# Nanobody variants against a GIY-YIG domain-containing protein

Target, a GIY-YIG domain-containing protein from Pseudomonadota: MAWFVYLLECADGSIYTGVAVDVDKRYAEHVAGKGARYTRSHPPRRLLARFEHPDRSAALKAEYAIKQLSATDKRALAQGTATA

Starting nanobody (VHH): QVQLVETGGGLVQPGGSLRLSCTASGFKFHLFSMNWVRQAPGKGLEWLSGISALFDDTYYADSVKGRFTISRDNAKNTLYLQMNSLQPDDTAVYFCAKPEGYTGTGGFSIDALAYWGQGTQVTVSS

Modelled complex:
Amino acid sequence: MAWFVYLLECADGSIYTGVAVDVDKRYAEHVAGKGARYTRSHPPRRLLARFEHPDRSAALKAEYAIKQLSATDKRALAQGTATA
Amino acid sequence: QVQLVETGGGLVQPGGSLRLSCTASGFKFHLFSMNWVRQAPGKGLEWLSGISALFDDTYYADSVKGRFTISRDNAKNTLYLQMNSLQPDDTAVYFCAKPEGYTGTGGFSIDALAYWGQGTQVTVSS
Repeated sequence: MAWFVYLLECADGSIYTGVAVDVDKRYAEHVAGKGARYTRSHPPRRLLARFEHPDRSAALKAEYAIKQLSATDKRALAQGTATA
Repeated sequence: QVQLVETGGGLVQPGGSLRLSCTASGFKFHLFSMNWVRQAPGKGLEWLSGISALFDDTYYADSVKGRFTISRDNAKNTLYLQMNSLQPDDTAVYFCAKPEGYTGTGGFSIDALAYWGQGTQVTVSS
């Protein structure tokens, strides 16, 4: 079963990092104010990216590391390496 | 634009050692996995080693495990391959390569690699 680390841009420009099996459903919960405490006080604007991992343990390890990144580095992950 | 430039190749005697460098530009180096691949004369590509995004976990093909060591210096945007106990069968063009984007904690294979350097020749001969 695949787990995703996702990056969610908030209206204030901040970036929320989370994990889910169904990112679209989880994003809808954030929009509805039923997500995390952070996104209730920092309204969601859009999903920036989702990154597949083979299991929950791998996704949680990656989520922890990605949360420690600056907003600039989180955006670089979401954009990846641009193709020409 | 992503650029990868390998250096450090050359002629070395059997049993010798050599350190390859790959200088990277055009992307945030520490956020992405990096790989070494070689192509021996008249042969296909062989994946040798990889170092993971964010965690710097290292992986090796059985053919080089125990002899080769991958590492990187994120401050210098440089990937390294330390090659010890070199034998004539290690003669090849050596490439550094990266996938297109973040690949999680896995995905070290030729098919995943999108950007390649020009390669550096390593020749192991008496």

The starting binder lay across a helical patch of the target and reached an adjoining strand and loop. In CDR1, binder K28 formed a salt bridge with target D73, while binder L31 and F32 covered target L69, D73, L77 and G80. In CDR2, binder L54 met target L69, binder F55 lay against target K61, A62 and A65, and binder D57 paired with target K61. In CDR3, binder Y102 sat among target F51, H53, I66 and L77, and binder E100 and Y115 met target T81.

All structures and binding outcomes here were predicted from modelled interfaces, and none was measured. Numbering is sequential along each chain and follows no antibody scheme. Every substitution was in the binder, and each variant was built on and compared with the reference, meaning the best design up to that point.

## 1. K28N

The grip of the K28N variant on the target was predicted to loosen. The CDR1 lysine had formed a salt bridge with target D73, and with asparagine the binder could not be placed reliably. A shorter, neutral side chain cannot supply that charge pairing, which probably explained the loss. K28 was kept.

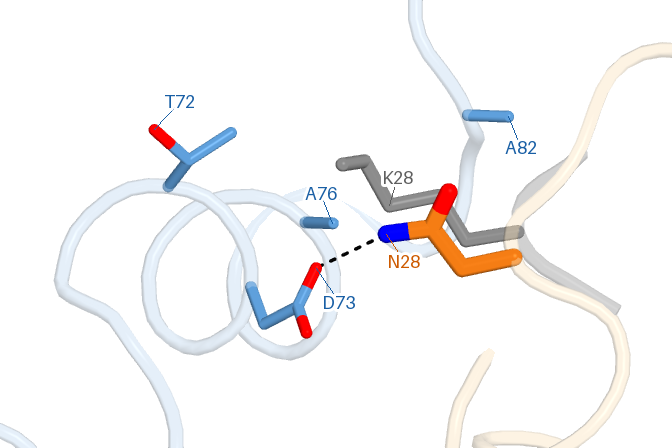
K28N beside target T72, D73, A76 and A82, with the old side chain gray, the new one orange and target residues blue. The close-ups each come from a single predicted structure, whose polar contacts are dashed; the text follows the consensus of the predictions, so the two can differ.

## 2. Y102V

Carrying Y102V, the binder was expected to attach less firmly. This CDR3 tyrosine had nestled against target F51, H53, I66 and L77 and hydrogen-bonded to H53. The variant had no dependable bound model, but valine presumably lacked the reach to span that surface, and its side chain cannot hydrogen-bond. The reference stood.

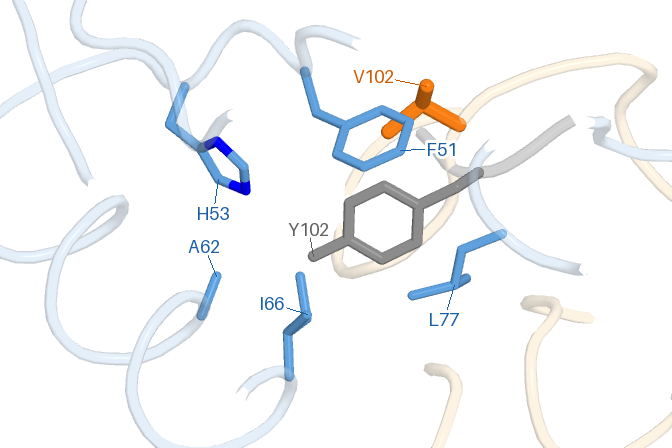
Y102V laid onto the reference pose, with target F51, H53, I66 and L77.

## 3. Y102H

For the binder carrying Y102H, the computed association was disfavored relative to the reference. Its position on the target was uncertain. Histidine retains a ring and can hydrogen-bond, but it is smaller and more polar than tyrosine, and likely suited the hydrophobic target residues F51, I66 and L77 less well. It was not adopted.

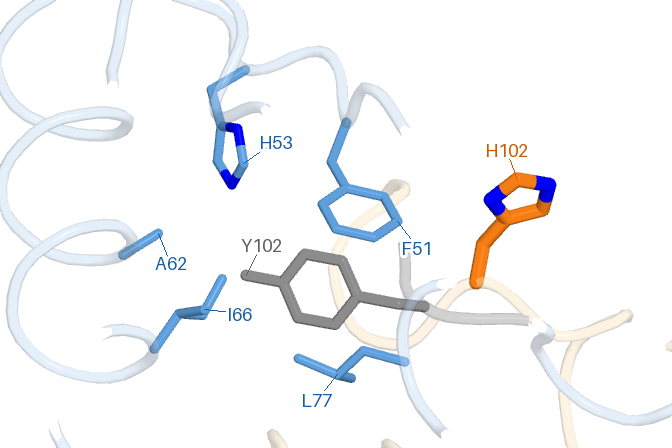
Y102H overlaid on the reference pose, among target F51, H53, I66 and L77.

## 4. G104H

The modelled grip of the G104H variant loosened. The CDR3 glycine had only grazed target H53, and no trustworthy placement emerged with histidine. A side chain here may have crowded the target strand or prevented a backbone bend that glycine allows. Glycine stayed.

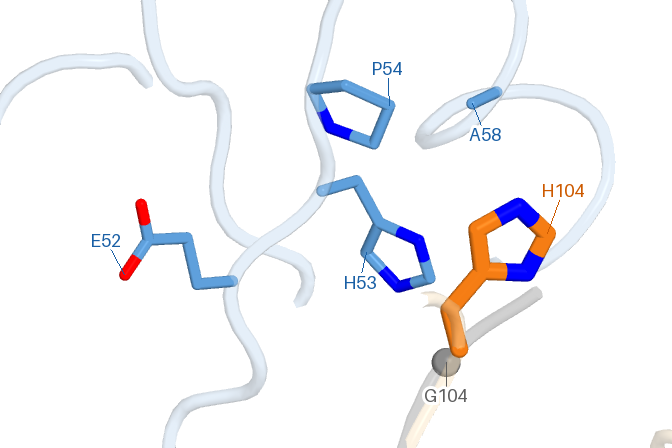
G104H near target E52, H53, P54 and A58.

## 5. H30R/S33T/T105I/S109Y

Carrying H30R/S33T/T105I/S109Y, the binder was predicted to attach less firmly. Binder H30 in CDR1 had brushed target D73, and binder T105 in CDR3 had brushed target H53. Neither S33 in CDR1 nor S109 in CDR3 had a lasting contact. Arginine could in principle pair with the target aspartate, but the complex was too uncertain to show this or to implicate any one substitution. The set was dropped.

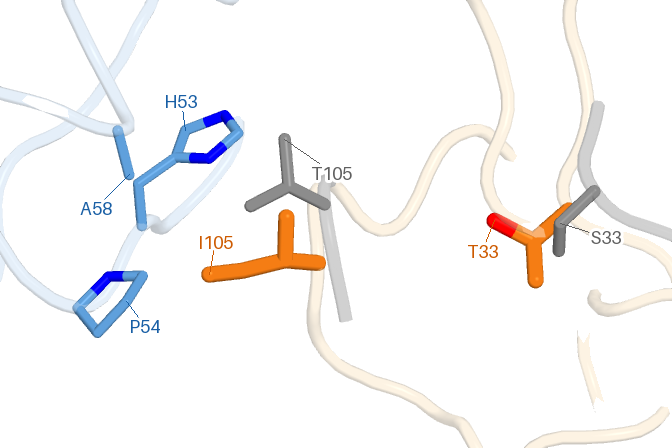
T105I and S33T, with target H53, P54 and A58.

## 6. L31V

With L31V, the predicted association was disfavored relative to the reference. The CDR1 leucine had rested against target L69, D73 and L77, whereas the variant's contacts could not be established. Valine is also hydrophobic but shorter and branched nearer the backbone, so reach and shape appeared to matter. L31 was retained.

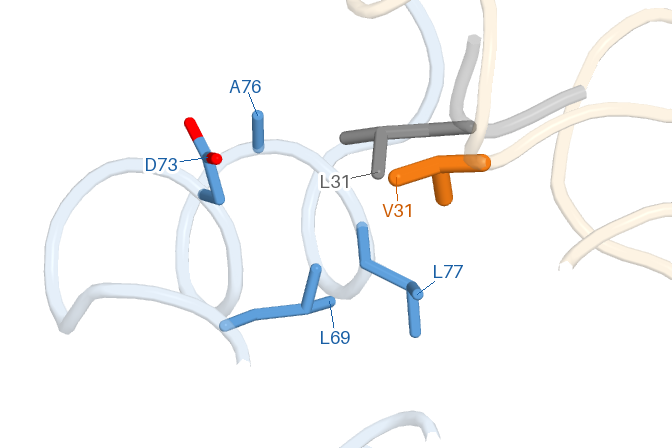
L31V beside target L69, D73, A76 and L77.

## 7. Y102F

The Y102F variant's grip was computed to loosen. Phenylalanine preserves the ring that had met target F51, I66 and L77 and removes only the hydroxyl, yet the binder no longer had a well-defined placement. This suggested that the hydroxyl mattered, plausibly through the hydrogen bond to target H53. Tyrosine remained.

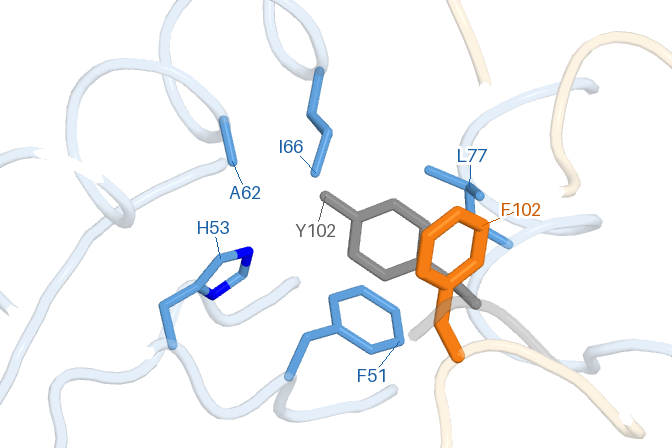
Y102F superimposed on the reference pose, with target F51, H53, I66 and L77.

## 8. H30R/S33T/T105I/A114K

Carrying H30R/S33T/T105I/A114K, the binder was expected to hold the target less firmly. A114 in CDR3 had made no persistent contact, and the variant gave no reliable complex. The substitutions shared with variant 5, which altered residues lightly touching target D73 and H53, were a possible common cause, although none was tested alone. The reference was unchanged.

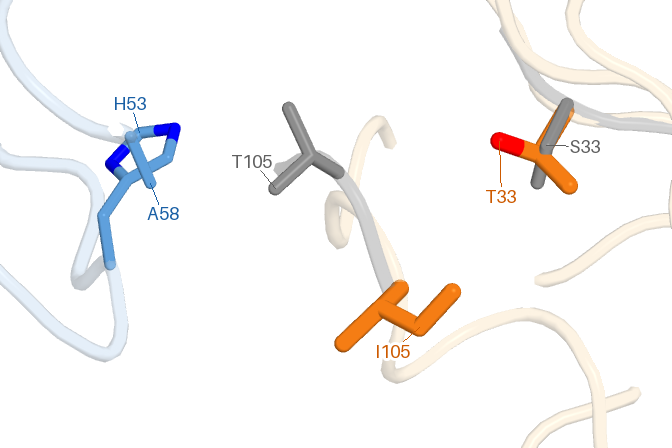
T105I and S33T laid onto the reference pose, near target H53 and A58.

## 9. F55D

For the binder carrying F55D, the modelled association was less favorable than the reference's. The CDR2 ring had covered target K61, A62 and A65, and without it the binding geometry was unresolved. Aspartate might have attracted the target lysine, but a charged group was probably a poor match for the nonpolar alanines beside it. It was discarded.

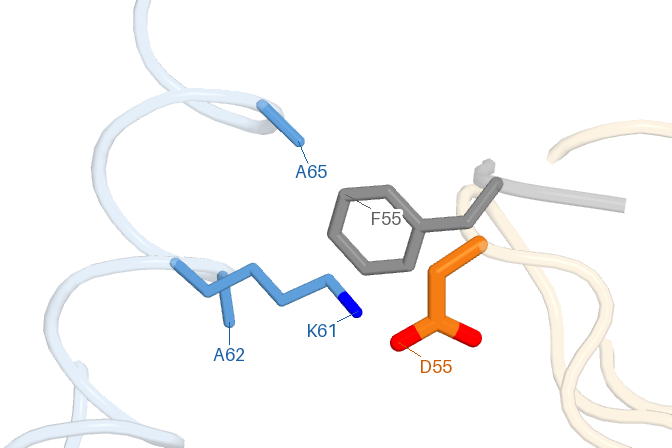
F55D facing target K61, A62 and A65.

## 10. Y102I

The predicted grip of the Y102I variant loosened, and no convincing bound arrangement was found. Isoleucine offers hydrophobic bulk, but neither a flat ring to lay against target F51 and H53 nor a hydroxyl. Together with the valine, histidine and phenylalanine results, this implied that the site preferred tyrosine's combination of features. Y102 was kept.

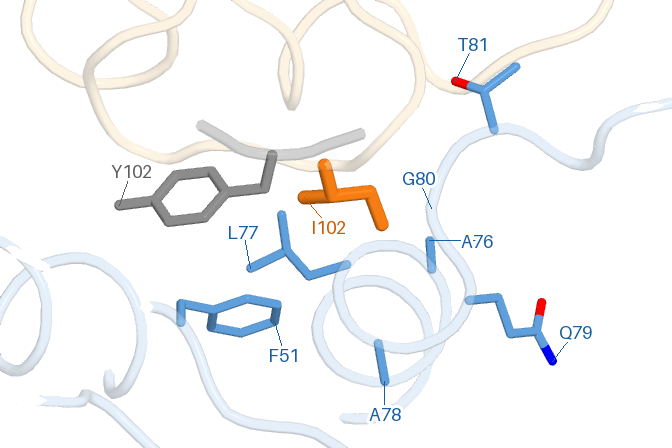
Y102I overlaid on the reference pose, with target F51, L77, G80 and T81 among the residues drawn.

## 11. H30F/F55L/E100P/T103D

Carrying H30F/F55L/E100P/T103D, the binder was predicted to attach more firmly. In CDR1, F30 settled against target L69 and D73, where histidine had only skimmed D73. In CDR2, L55 still met target K61 but gave up A62 and A65. In CDR3, P100 lightly touched target G80 in place of the glutamate's backbone hydrogen bond to target T81, and position 103 remained without a stable contact.

Elsewhere, binder L31 gained contact with target A76, binder L54 with target A65, and binder T105 with target E52. Binder L31 left target D73, and binder D57 lost its salt bridge to target K61. Better hydrophobic coverage of target L69 and a proline-stiffened CDR3 were plausible contributors, but their effects could not be separated. This variant became the reference, with all four substitutions.

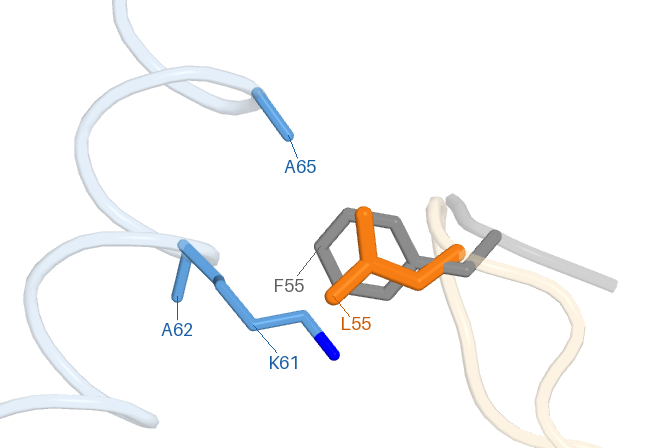
F55L beside target K61, A62 and A65.

## 12. K28F/F30W/L55I/G101E

With K28F/F30W/L55I/G101E, the computed association was strongly disfavored relative to the new reference. Binder K28 had paired with target D73 and leaned on A76, binder F30 had covered target L69 and D73, and binder L55 had met target K61. G101 in CDR3 had just reached target G80 and T81. The variant could not be positioned with confidence. Removal of the salt bridge was a likely factor, as in K28N, though the other changes may have contributed. None was carried forward.

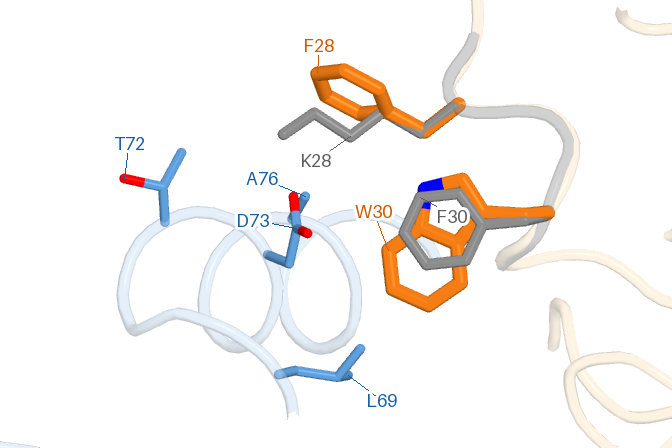
F30W and K28F laid onto the reference pose, with target L69, T72, D73 and A76.

## 13. P100D/Y102S/G104A/T105L

The grip of the P100D/Y102S/G104A/T105L variant was predicted to loosen sharply. In the reference CDR3, Y102 had engaged target F51, H53 and L77, while binder T105 had lain against target E52 with a hydrogen bond between their backbones. Binder P100 had made glancing contact with target G80, and binder G104 with target E52, H53 and P54. No credible complex remained. Losing the tyrosine ring was a probable cause, confounded by the other loop changes. The reference held.

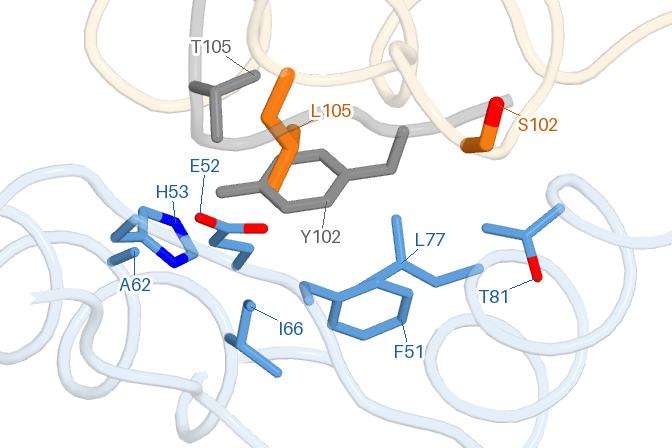
Y102S and T105L superimposed on the reference pose, near target F51, E52, H53 and L77.

## 14. K28I/F30Y/Y102S/G104H

Carrying K28I/F30Y/Y102S/G104H, the binder was expected to attach far less firmly. The changes removed the charge facing target D73 and the ring against target F51 and H53, added bulk near target E52, and put a hydroxyl on the ring covering target L69. New contacts could not be assigned. Binder positions 28, 102 and 104 had each been sensitive alone, so the result said little about F30Y. The set was rejected.

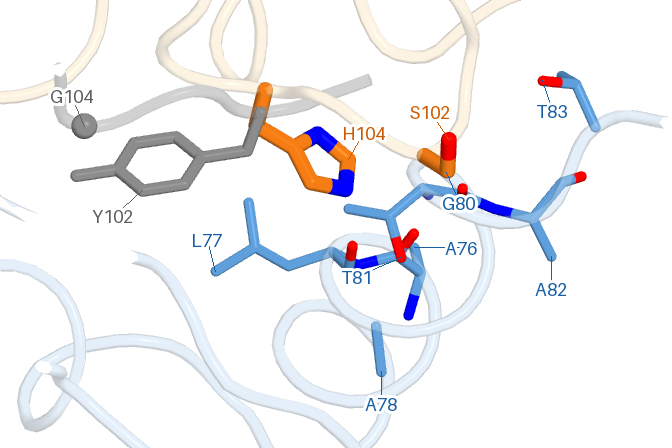
Y102S and G104H overlaid on the reference pose, with target A76, L77, G80 and T81.

## 15. F29L

For the binder carrying F29L, the predicted association was favored over the reference. Neither side chain at this CDR1 position made a consistent target contact. However, binder K28 added close contact with target D73 and binder L54 with target L69, while binder K28 and L31 both drew away from target A76. The smaller residue may have acted indirectly by changing how the loop sat. F29L joined the reference.

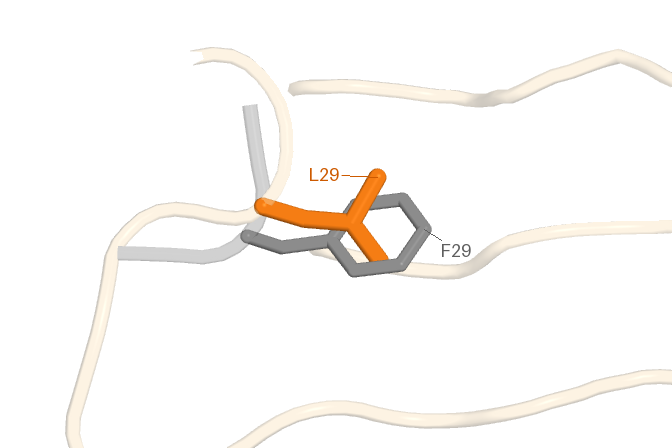
F29L, with no target residue close enough to be drawn.

## 16. P100E

The modelled grip of the P100E variant loosened. The CDR3 proline had only brushed target G80, whereas the restored glutamate made backbone hydrogen bonds with target T81. The contacts therefore did not explain the result. Proline's restricted backbone may have helped hold the loop in a suitable shape, and P100 was kept.

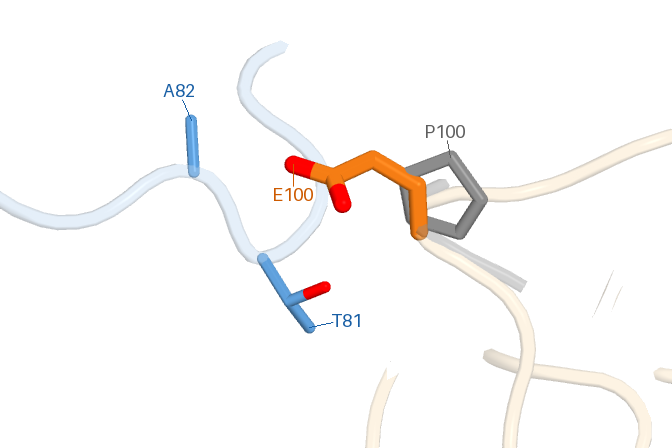
P100E next to target T81 and A82.

## 17. G104K

Carrying G104K, the binder was predicted to attach much less firmly. In this reference, the CDR3 glycine had formed a main-chain hydrogen bond with the backbone of target E52. With lysine, the bound position was indeterminate. As with G104H, the likely difficulty was a large side chain where the loop needed to bend or approach the strand closely. G104 remained.

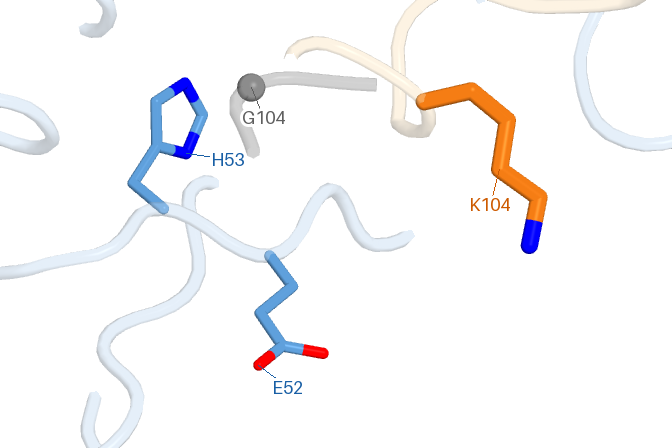
G104K laid onto the reference pose, beside target E52 and H53.

## 18. G101R

With G101R, the computed association was favored over the reference. The CDR3 glycine had grazed target G80 and T81, and arginine grazed only G80, with no salt bridge. These contacts offered no clear explanation, although replacing a flexible glycine could have steadied the loop. G101R was adopted.

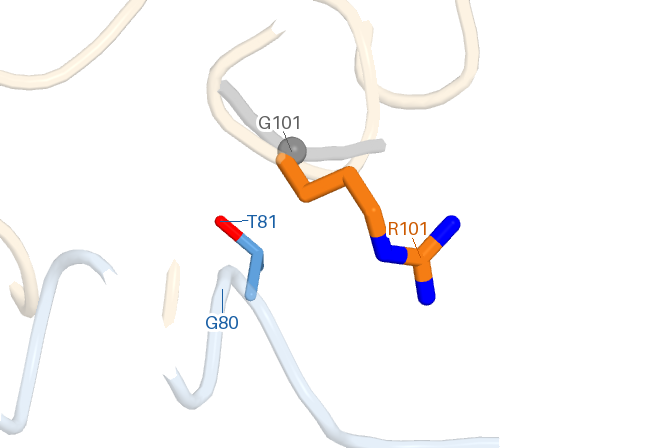
G101R near target G80 and T81.

## The resulting design

The best design overall was variant 18, which carried F29L/H30F/F55L/E100P/G101R/T103D relative to the start. It was predicted to bind far better than the starting nanobody, with moderate confidence in the modelled interface.

Final sequence: QVQLVETGGGLVQPGGSLRLSCTASGFKLFLFSMNWVRQAPGKGLEWLSGISALLDDTYYADSVKGRFTISRDNAKNTLYLQMNSLQPDDTAVYFCAKPPRYDGTGGFSIDALAYWGQGTQVTVSS

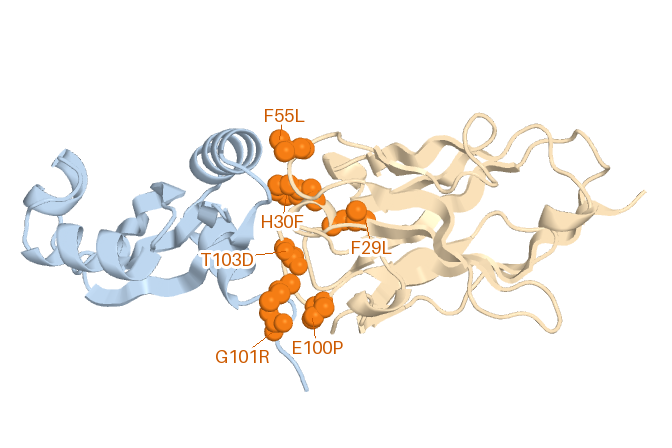
The whole final complex, with the target pale blue, the binder pale orange and side chains that differ from the start as orange spheres.

## What the predictions favored for this target

On the helical patch and adjoining loops, the predictions favored a positive charge beside a group of sizeable hydrophobic side chains. Binder K28 paired with target D73. Binder F30, L31 and L54 converged on target L69, with L31 extending to target L77 and L54 to target A65 and I66. Binder F32 covered target G80.

At the strand, they favored tyrosine at binder position 102, lying against target F51, H53 and L77 and hydrogen-bonding to H53. Binder G104 and T105 bonded backbone to backbone with target E52, and glycine was preferred to both larger residues tried alone at 104. Target T81 met binder V2 and Y115 and hydrogen-bonded with binder K98 and the backbone of P100. Binder L29, P100 and R101 were each favored in single-substitution comparisons despite little side-chain contact, suggesting that loop shape also mattered.

In the binder, the predictions argued against removing the charge at 28, shortening L31, placing aspartate at 55, replacing Y102 even with phenylalanine, or adding bulk at 104.